Notes on a minibinder against a pyridoxamine 5'-phosphate oxidase domain protein

The target was the pyridoxamine 5'-phosphate oxidase N-terminal domain-containing protein from the Patescibacteria group.

Target sequence: MSASHVNHKYMKIDVHIEKFILSADSKALATYGKNLNVVPVSSVKVVNGNIWLINYFMDKTLTNILINQSVAFVCWKKMMGYQIKGTAEYKTEGEDFNNAIEWIKEILPERVVKGLVILIPEEIHDIAPAKDTLKEFQASGN

Starting binder sequence: SKYMSEKEMLKFLEFLAKKAGFDDKKEQREFAKSMLKVLKFQQEKNGLDDEDFEEQLYVMAAYGALVLQAAKEAKEQ

Predicted structure:
């Protein structure tokens, strides 16, 4: 019998998208629990098709993830970028966490890693400019 | 093109949250404040000029609001 388990949540991140994620000037994580929250993310790595996001100072973001693991990661440079939707896991111990500690020791040895957010991608979308939305906002008198 | 003041940016971000399906005004305001902090942090870190900042504001805010709508819908399933 063939394996009955295929994790349909996992998807491959194209090499070109992975390179963009790593090189983008701006990165943010959006979460929703009881309230919306958006935080900047500075230390990002792609490992085995998942996105690693380092927790240095997250607070409300972690509370939201515990309530609702569905999250969105956005990275961009000028008018180019990607929106990556998926499921978040949070680690403060174990092999992945230890690997994240070693990674940050190499690049930012003075930083204290509180934990590791692992984003399992489910959808990847190009970002499009919101120019029509701005026109609508201006037309409404705002 | 014109640059938005911080007050105008907050109003625009509130509008984006509304367009994404977040009808509660307090939630729209909290999203806008959080998003503005993100944009200001990124601007300071990356040294972006005002035109790049405005374009990034539109792109991130529009997709951020759409992503939060999708996350809210997934929670409701």
């Amino acid at each position: 019998m063939s394996a009955s388990h295929v994790n349909h949540k996992y998807m491959k991140i194209d090499v070109h998208i992975e390179k963009f994620i790593l090189s983008a000037d701006s990165k943010a994580l959006a979460t929703y629990g009881k309230n919306l929250n958006v935080v900047p993310v500075s230390s990002v790595k792609v490992v085995n098709g998942n996105i690693w996001l380092i927790n240095y100072f997250m607070d409300k973001t972690l509370t939201n993830i515990l309530i609702n693991q569905s999250v969105a990661f956005v990275c961009w440079k000028k008018m180019m970028g990607y929106q990556i939707k998926g499921t978040a896991e949070y680690k403060t111990e174990g092999e992945d966490f230890n690997n994240a500690i070693e990674w940050i020791k190499e690049i930012l040895p003075e930083r204290v890693v509180k934990g590791l957010v692992i984003l399992i991608p489910e959808e990847i979308h190009d970002i499009a400019p919101a120019k029509d939305t701005l026109k609508e906002f201006q037309a409404s008198g705002n | 093109s014109k640059y938005m003041s911080e007050k105008e940016m907050l109003k625009f971000l509130e509008f984006l949250a509304k367009k994404a399906g977040f009808d509660d005004k307090k939630e729209q305001r909290e999203f806008a404040k959080s998003m503005l902090k993100v944009l200001k942090f990124q601007q300071e870190k990356n040294g972006l000029d005002d035109e790049d900042f405005e374009e990034q504001l539109y792109v991130m805010a529009a997709y951020g609001a759409l992503v939060l709508q999708a996350a809210k819908e997934a929670k409701e399933q």

All structures and effects on binding described here were computed, and none was measured.

1. S34N+F41L ranked lower than the starting binder, which remained the template. In binder helix 2, S34 had grazed target N37 and V38, and F41 had rested on target P40. The variant could not be placed reliably. Losing the ring against the proline was a plausible cost, but the mutations were not separated.

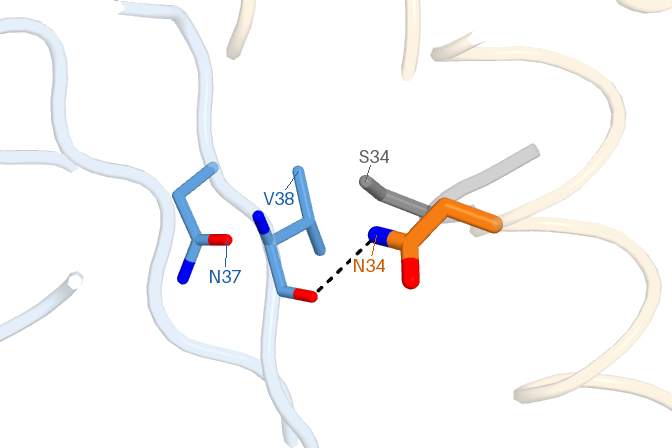
S34N beside target N37 and V38, with the old side chain gray, the new one orange and target residues blue. Here and below, any dashes link polar atoms that lie close in one sampled model; a bond that most other predictions lack is treated as absent in the text.

2. K75F was predicted to bind worse and was dropped. The lysine, in binder helix 3, had lain against target Y32. Phenylalanine can also pair with tyrosine, but no dependable pose emerged to explain the decline.

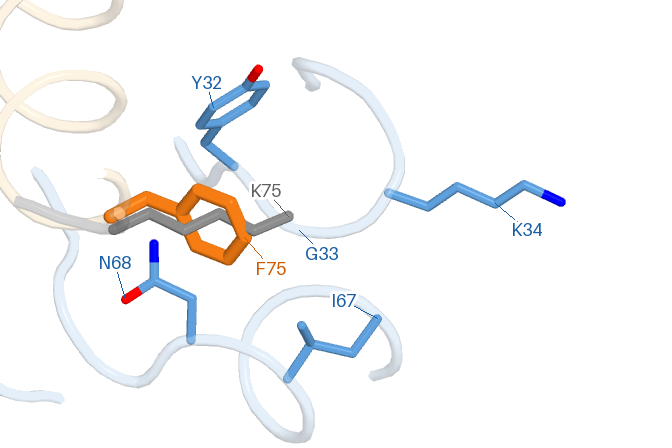
K75F near target Y32, G33, I67 and N68.

3. M35R+K45N+Y58H+A71S ranked far lower. Binder M35 and Y58 had covered target V38 and L134, respectively, while the other two residues made only glancing contact. Putting charged or polar groups against these hydrophobic spots may have hurt, though the variant's placement was too uncertain to tell.

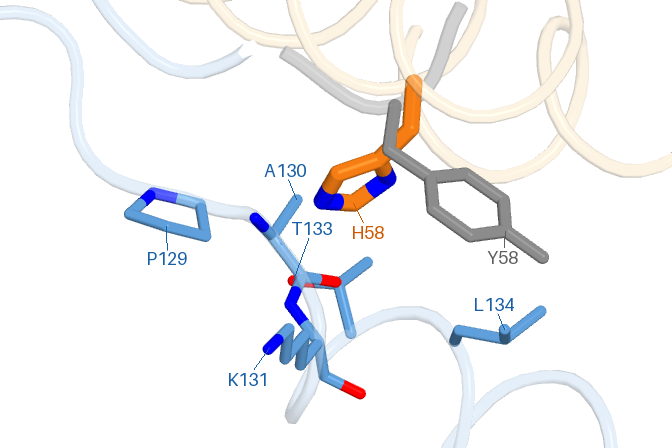
Y58H near target P129, T133 and L134, with the variant overlaid on the earlier design's pose.

4. Q56M ranked below the template. Binder Q56, in helix 3, had lightly touched target S26 and W76. The decline suggested a use for its polar amide, but there was no trustworthy model of the methionine's contacts.

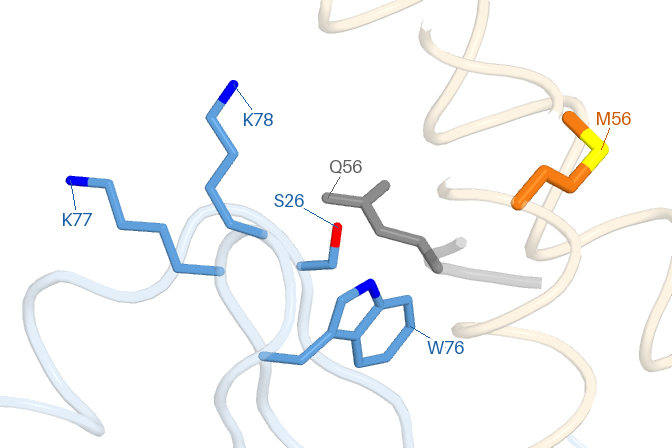
Q56M beside target S26, W76, K77 and K78.

5. F15R+V38I ranked about level with the template and was not kept. In binder helix 1, R15 gave up the phenylalanine's contacts with target E136 and F137. In helix 2, I38 kept target P40 but lost target V38 and V39. The binder shifted, and new hydrogen bonds, from its Q42 to the target D25 backbone and its Y58 to target Q138, may have offset the losses.

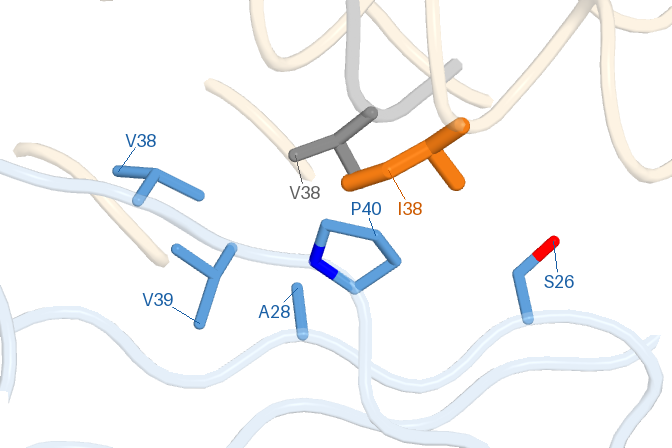
Binder V38I near target V38, V39 and P40.

6. With V67E, the binder was predicted to bind worse. The valine, in helix 3, had sat just within reach of target strand residues A30 and Q83. Partly burying a carboxylate there could be costly, although no reliable pose was available to support this.

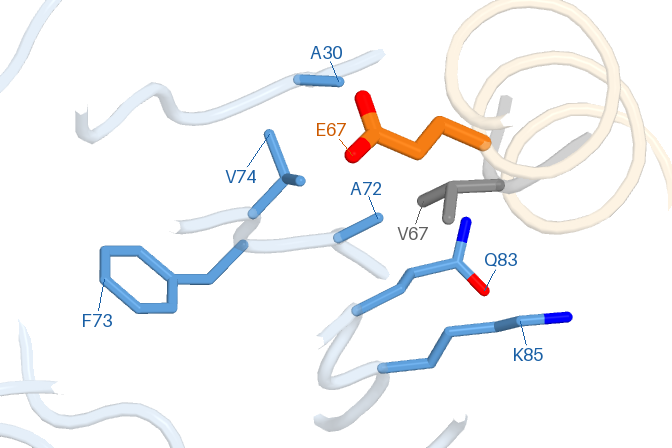
V67E among target A30, A72, V74, Q83 and K85.

7. Q42F+G64V+A74E+K75F ranked higher and became the template. Binder Q42, in helix 2, had touched target S26 and hydrogen-bonded to the K27 backbone, whereas F42 spread across target D25, S26, K27, P40 and W76. In helix 3, V64 reached target V74 where glycine had made no lasting contact, E74 settled against target S70, and F75 kept target Y32 while adding N68. The extra nonpolar packing probably outweighed a lost salt bridge between binder D52 and target K78. No mutation could be credited alone, and K75F by itself had ranked lower.

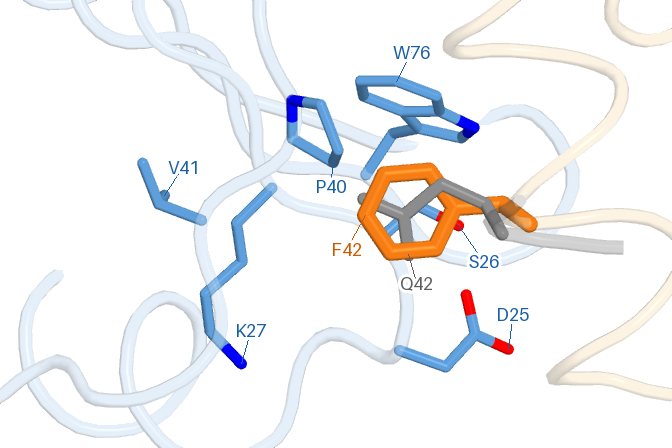
Q42F with target D25, S26, K27, P40 and W76.

8. V59Y+L66E was predicted to bind far better and was carried forward. In binder helix 3, V59 had contacted target M79 and P129, while Y59 lay against M79 and A130. Binder E66 only brushed target Q83, where leucine had had no stable partner. Elsewhere, binder F12 and F15 gained contact with target T133, and binder E30 hydrogen-bonded to target N35. The larger ring may have seated the binder better between the target loops, but its share of the gain was not isolated.

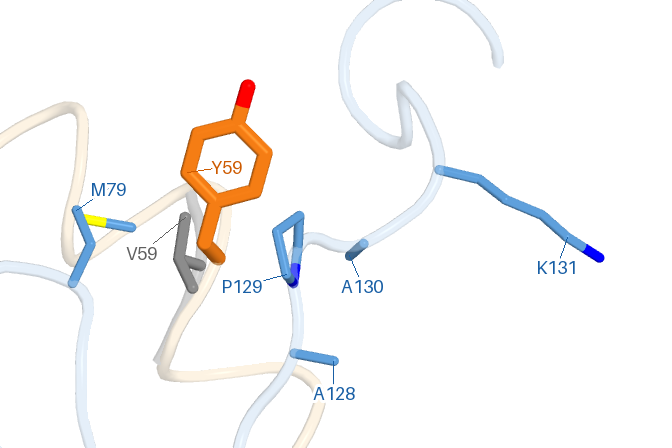
V59Y near target M79, P129 and A130.

9. E8I+F12L ranked lower than the new template. In binder helix 1, I8 pressed more closely on target F137 than glutamate had. However, F12 had spanned target T133, L134 and F137, and L12 reached only F137. Reduced coverage of this target helix was the likely cost.

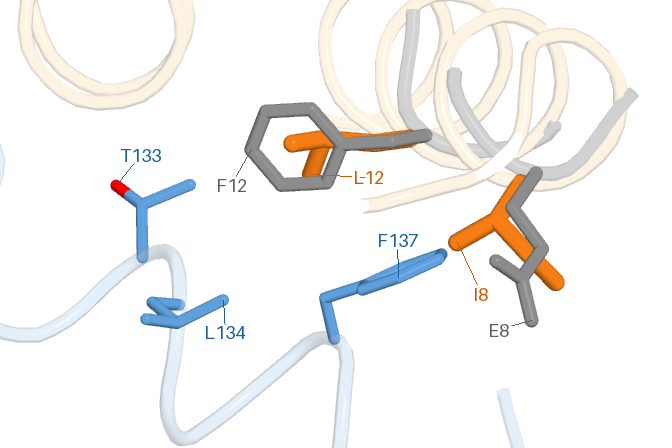
E8I+F12L beside target T133, L134 and F137.

10. F15Y+F42Q+Y63Q+F75K ranked far lower. Binder Y15 kept target F137 but lost T133 and E136. Binder Q42 regained its hydrogen bond to the target K27 backbone but gave up target D25, P40 and W76. Binder Q63 lost target Q83, and binder K75 lost target Y32. New hydrogen bonds apparently did not repay so much lost aromatic packing.

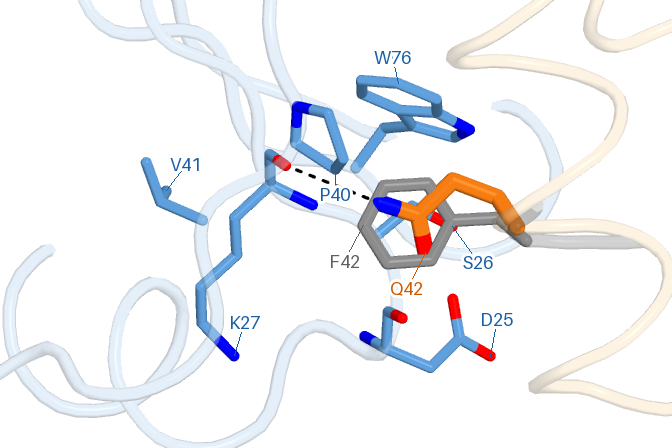
F42Q with target D25, S26, K27, P40 and W76.

11. F12V+E30Y+Y58F+Y63Q was predicted to bind worse. Binder V12, like leucine before it, held only target F137. Binder Y30 traded glutamate's hydrogen bonds to target N35 and the L36 backbone for one to N37. Binder F58 still covered target L134, while binder Q63 hydrogen-bonded to target Q83 and A128 but no longer packed against them. The result again hinted that position 12 needed a large side chain.

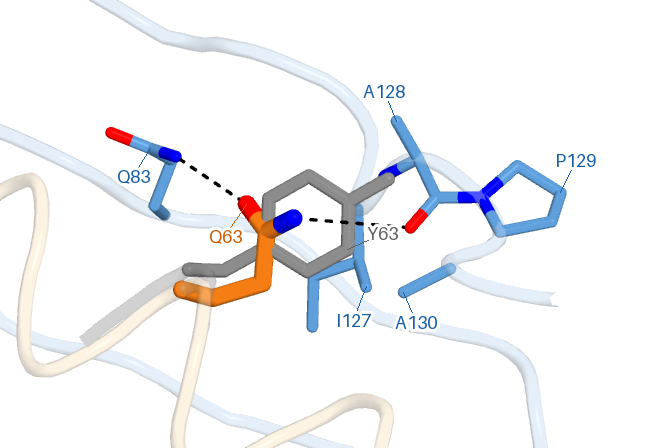
Y63Q near target Q83, I127 and A128.

12. F42M+Y59L ranked far below the template. Binder M42 retained target S26, K27 and P40 but lost D25 and W76. Binder L59 contacted target M79 and P129, as valine once had, and left A130. Both replacements were hydrophobic, which suggested that the breadth of an aromatic ring mattered at one or both sites.

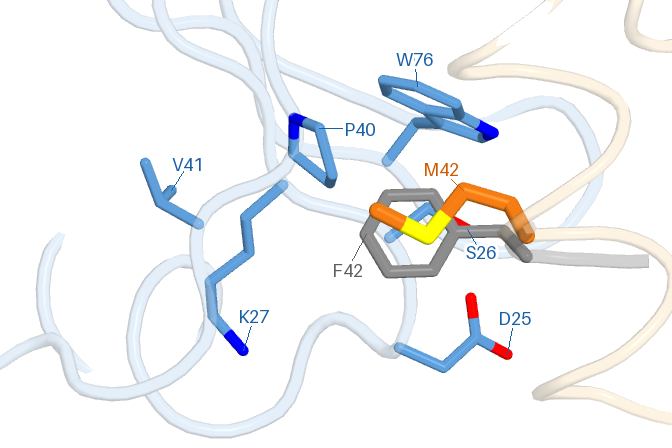
F42M with target D25, S26, K27, P40 and W76.

13. With E27M+E30Y+S34F+A71H, the binder was predicted to bind far worse. In helix 2, E27 had hydrogen-bonded to target Y32, E30 to target N35 and L36, and S34 to the target V38 backbone. In helix 3, A71 had fitted against target S70. No credible pose was found, so lost hydrogen bonds and crowding by larger side chains remained only possible causes.

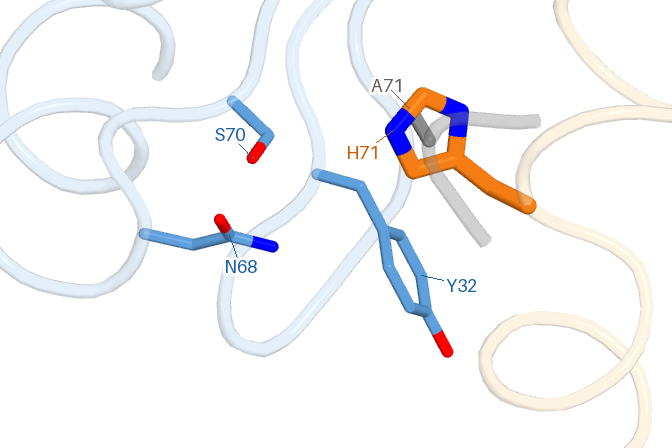
A71H near target Y32, N68 and S70.

14. E27N+E55N+Q56M+F75K ranked lower. Binder N27 moved from target Y32 to L36, and binder N55 stayed at the fringe of target M79. Binder M56 leaned on target W76 without glutamine's hydrogen bond to it, while binder K75 bonded to the target G33 backbone but left I67 and N68. Q56M had also ranked lower alone, making it a plausible contributor.

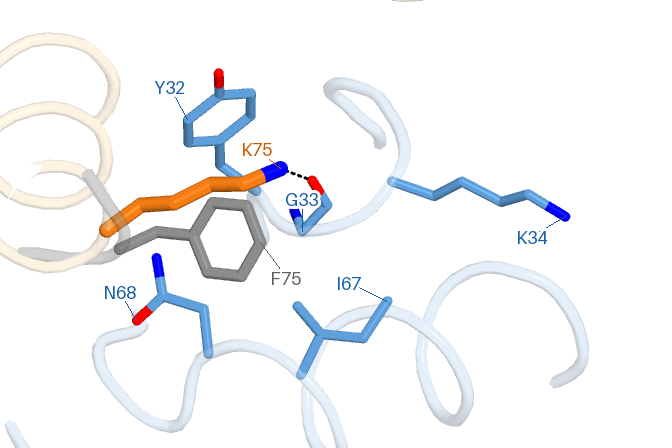
F75K near target Y32, G33, I67 and N68.

15. Y63A was predicted to bind better and became the template. In binder helix 3, alanine lost the tyrosine's packing with target Q83 and A128 and its hydrogen bond to A128. It kept the contact with target I127 and the bond from its own backbone to target Q83. Farther along, binder A71 met target V71, and binder E74 formed a salt bridge with target K85, despite nearing the like-charged target E122. Removing bulk may have let the helix settle. The intermediate-sized glutamine had been tried only alongside other mutations.

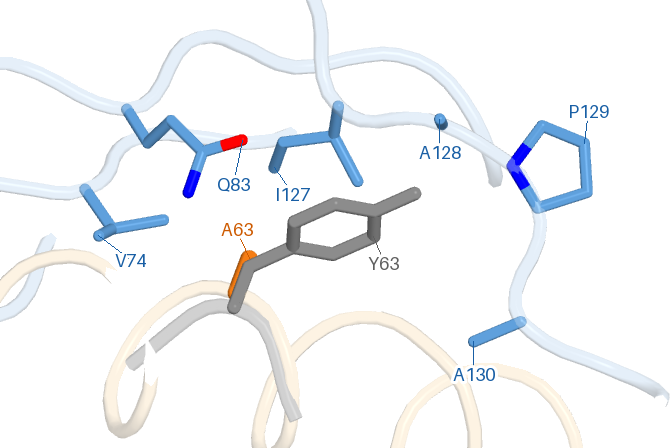
Y63A among target V74, Q83, I127 and A128.

16. F15L+F41Y+E66M+A71P ranked far lower. Binder L15 lost hold of target T133, E136 and F137, and binder P71 lost target S70 and V71. Binder Y41 stayed on target P40, while binder M66 gave up a marginal contact with target Q83. Proline may have distorted helix 3. The loss at position 15 was harder to weigh, since a similar one had been tolerated in variant 5.

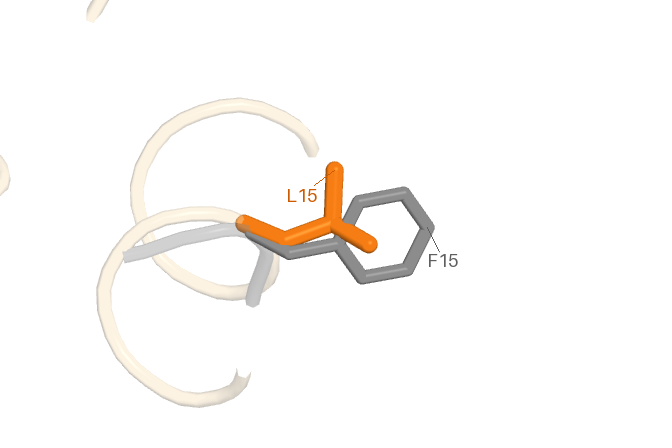
F15L, with the old binder overlaid on the new pose and no target residue near enough to draw.

17. E30Q left predicted binding essentially unchanged, and the template was retained. In binder helix 2, glutamine reproduced glutamate's hydrogen bonds to target N35 and the L36 backbone, along with its packing against L36. The negative charge therefore appeared dispensable.

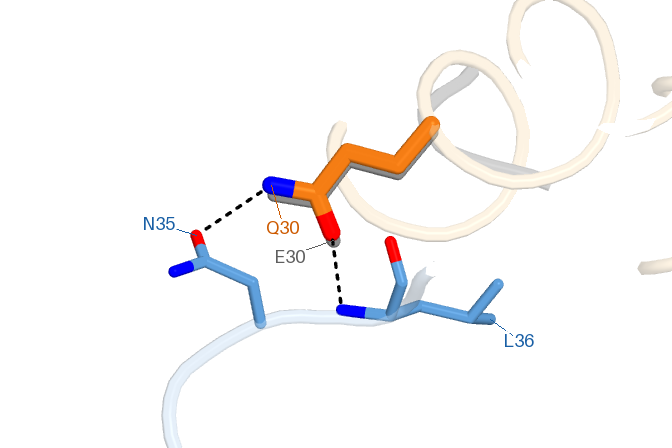
E30Q beside target N35 and L36.

The best design was variant 15, which carried Q42F+V59Y+Y63A+G64V+L66E+A74E+K75F. It was predicted to bind far better than the starting binder, and its interface was modelled with confidence.

Final binder sequence: SKYMSEKEMLKFLEFLAKKAGFDDKKEQREFAKSMLKVLKFFQEKNGLDDEDFEEQLYYMAAAVAEVLQAAKEEFEQ

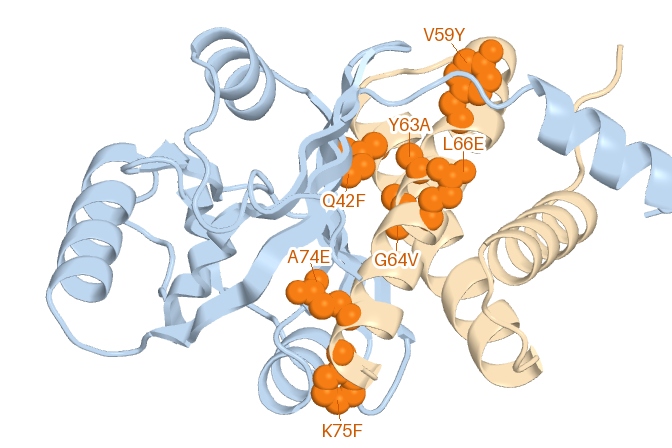
The whole final complex, with the target pale blue, the binder pale orange and side chains that differ from the start as orange spheres.

The predictions favored aromatic rings at binder position 42, against target P40, W76 and the D25–K27 strand, and at position 59, between target M79 and A130. They also favored binder F12 on the target T133–F137 helix, with F15 alongside. These preferences came from combined mutations, so individual contributions remained uncertain. Along binder helix 3, compact side chains suited the target surface: A63 by target I127, V64 on target V38 and V74, V67 by target A72 and Q83, and A71 on target S70 and V71. Y63A was the only gain traced to a single mutation.

Around this packing, the predictions favored hydrogen-bonding side chains: binder Q56 at target W76, glutamate or glutamine at position 30 by target N35 and L36, and, less certainly, binder E27 and S34. Binder E74 paired with target K85, while the value of binder F75 was unclear and may have depended on accompanying mutations. The results argued against glutamate at binder position 67 and methionine at 56, each of which ranked lower alone. More tentatively, they argued against replacing the rings at 12, 42 and 59, adding bulk at 34, and putting histidine or proline at 71.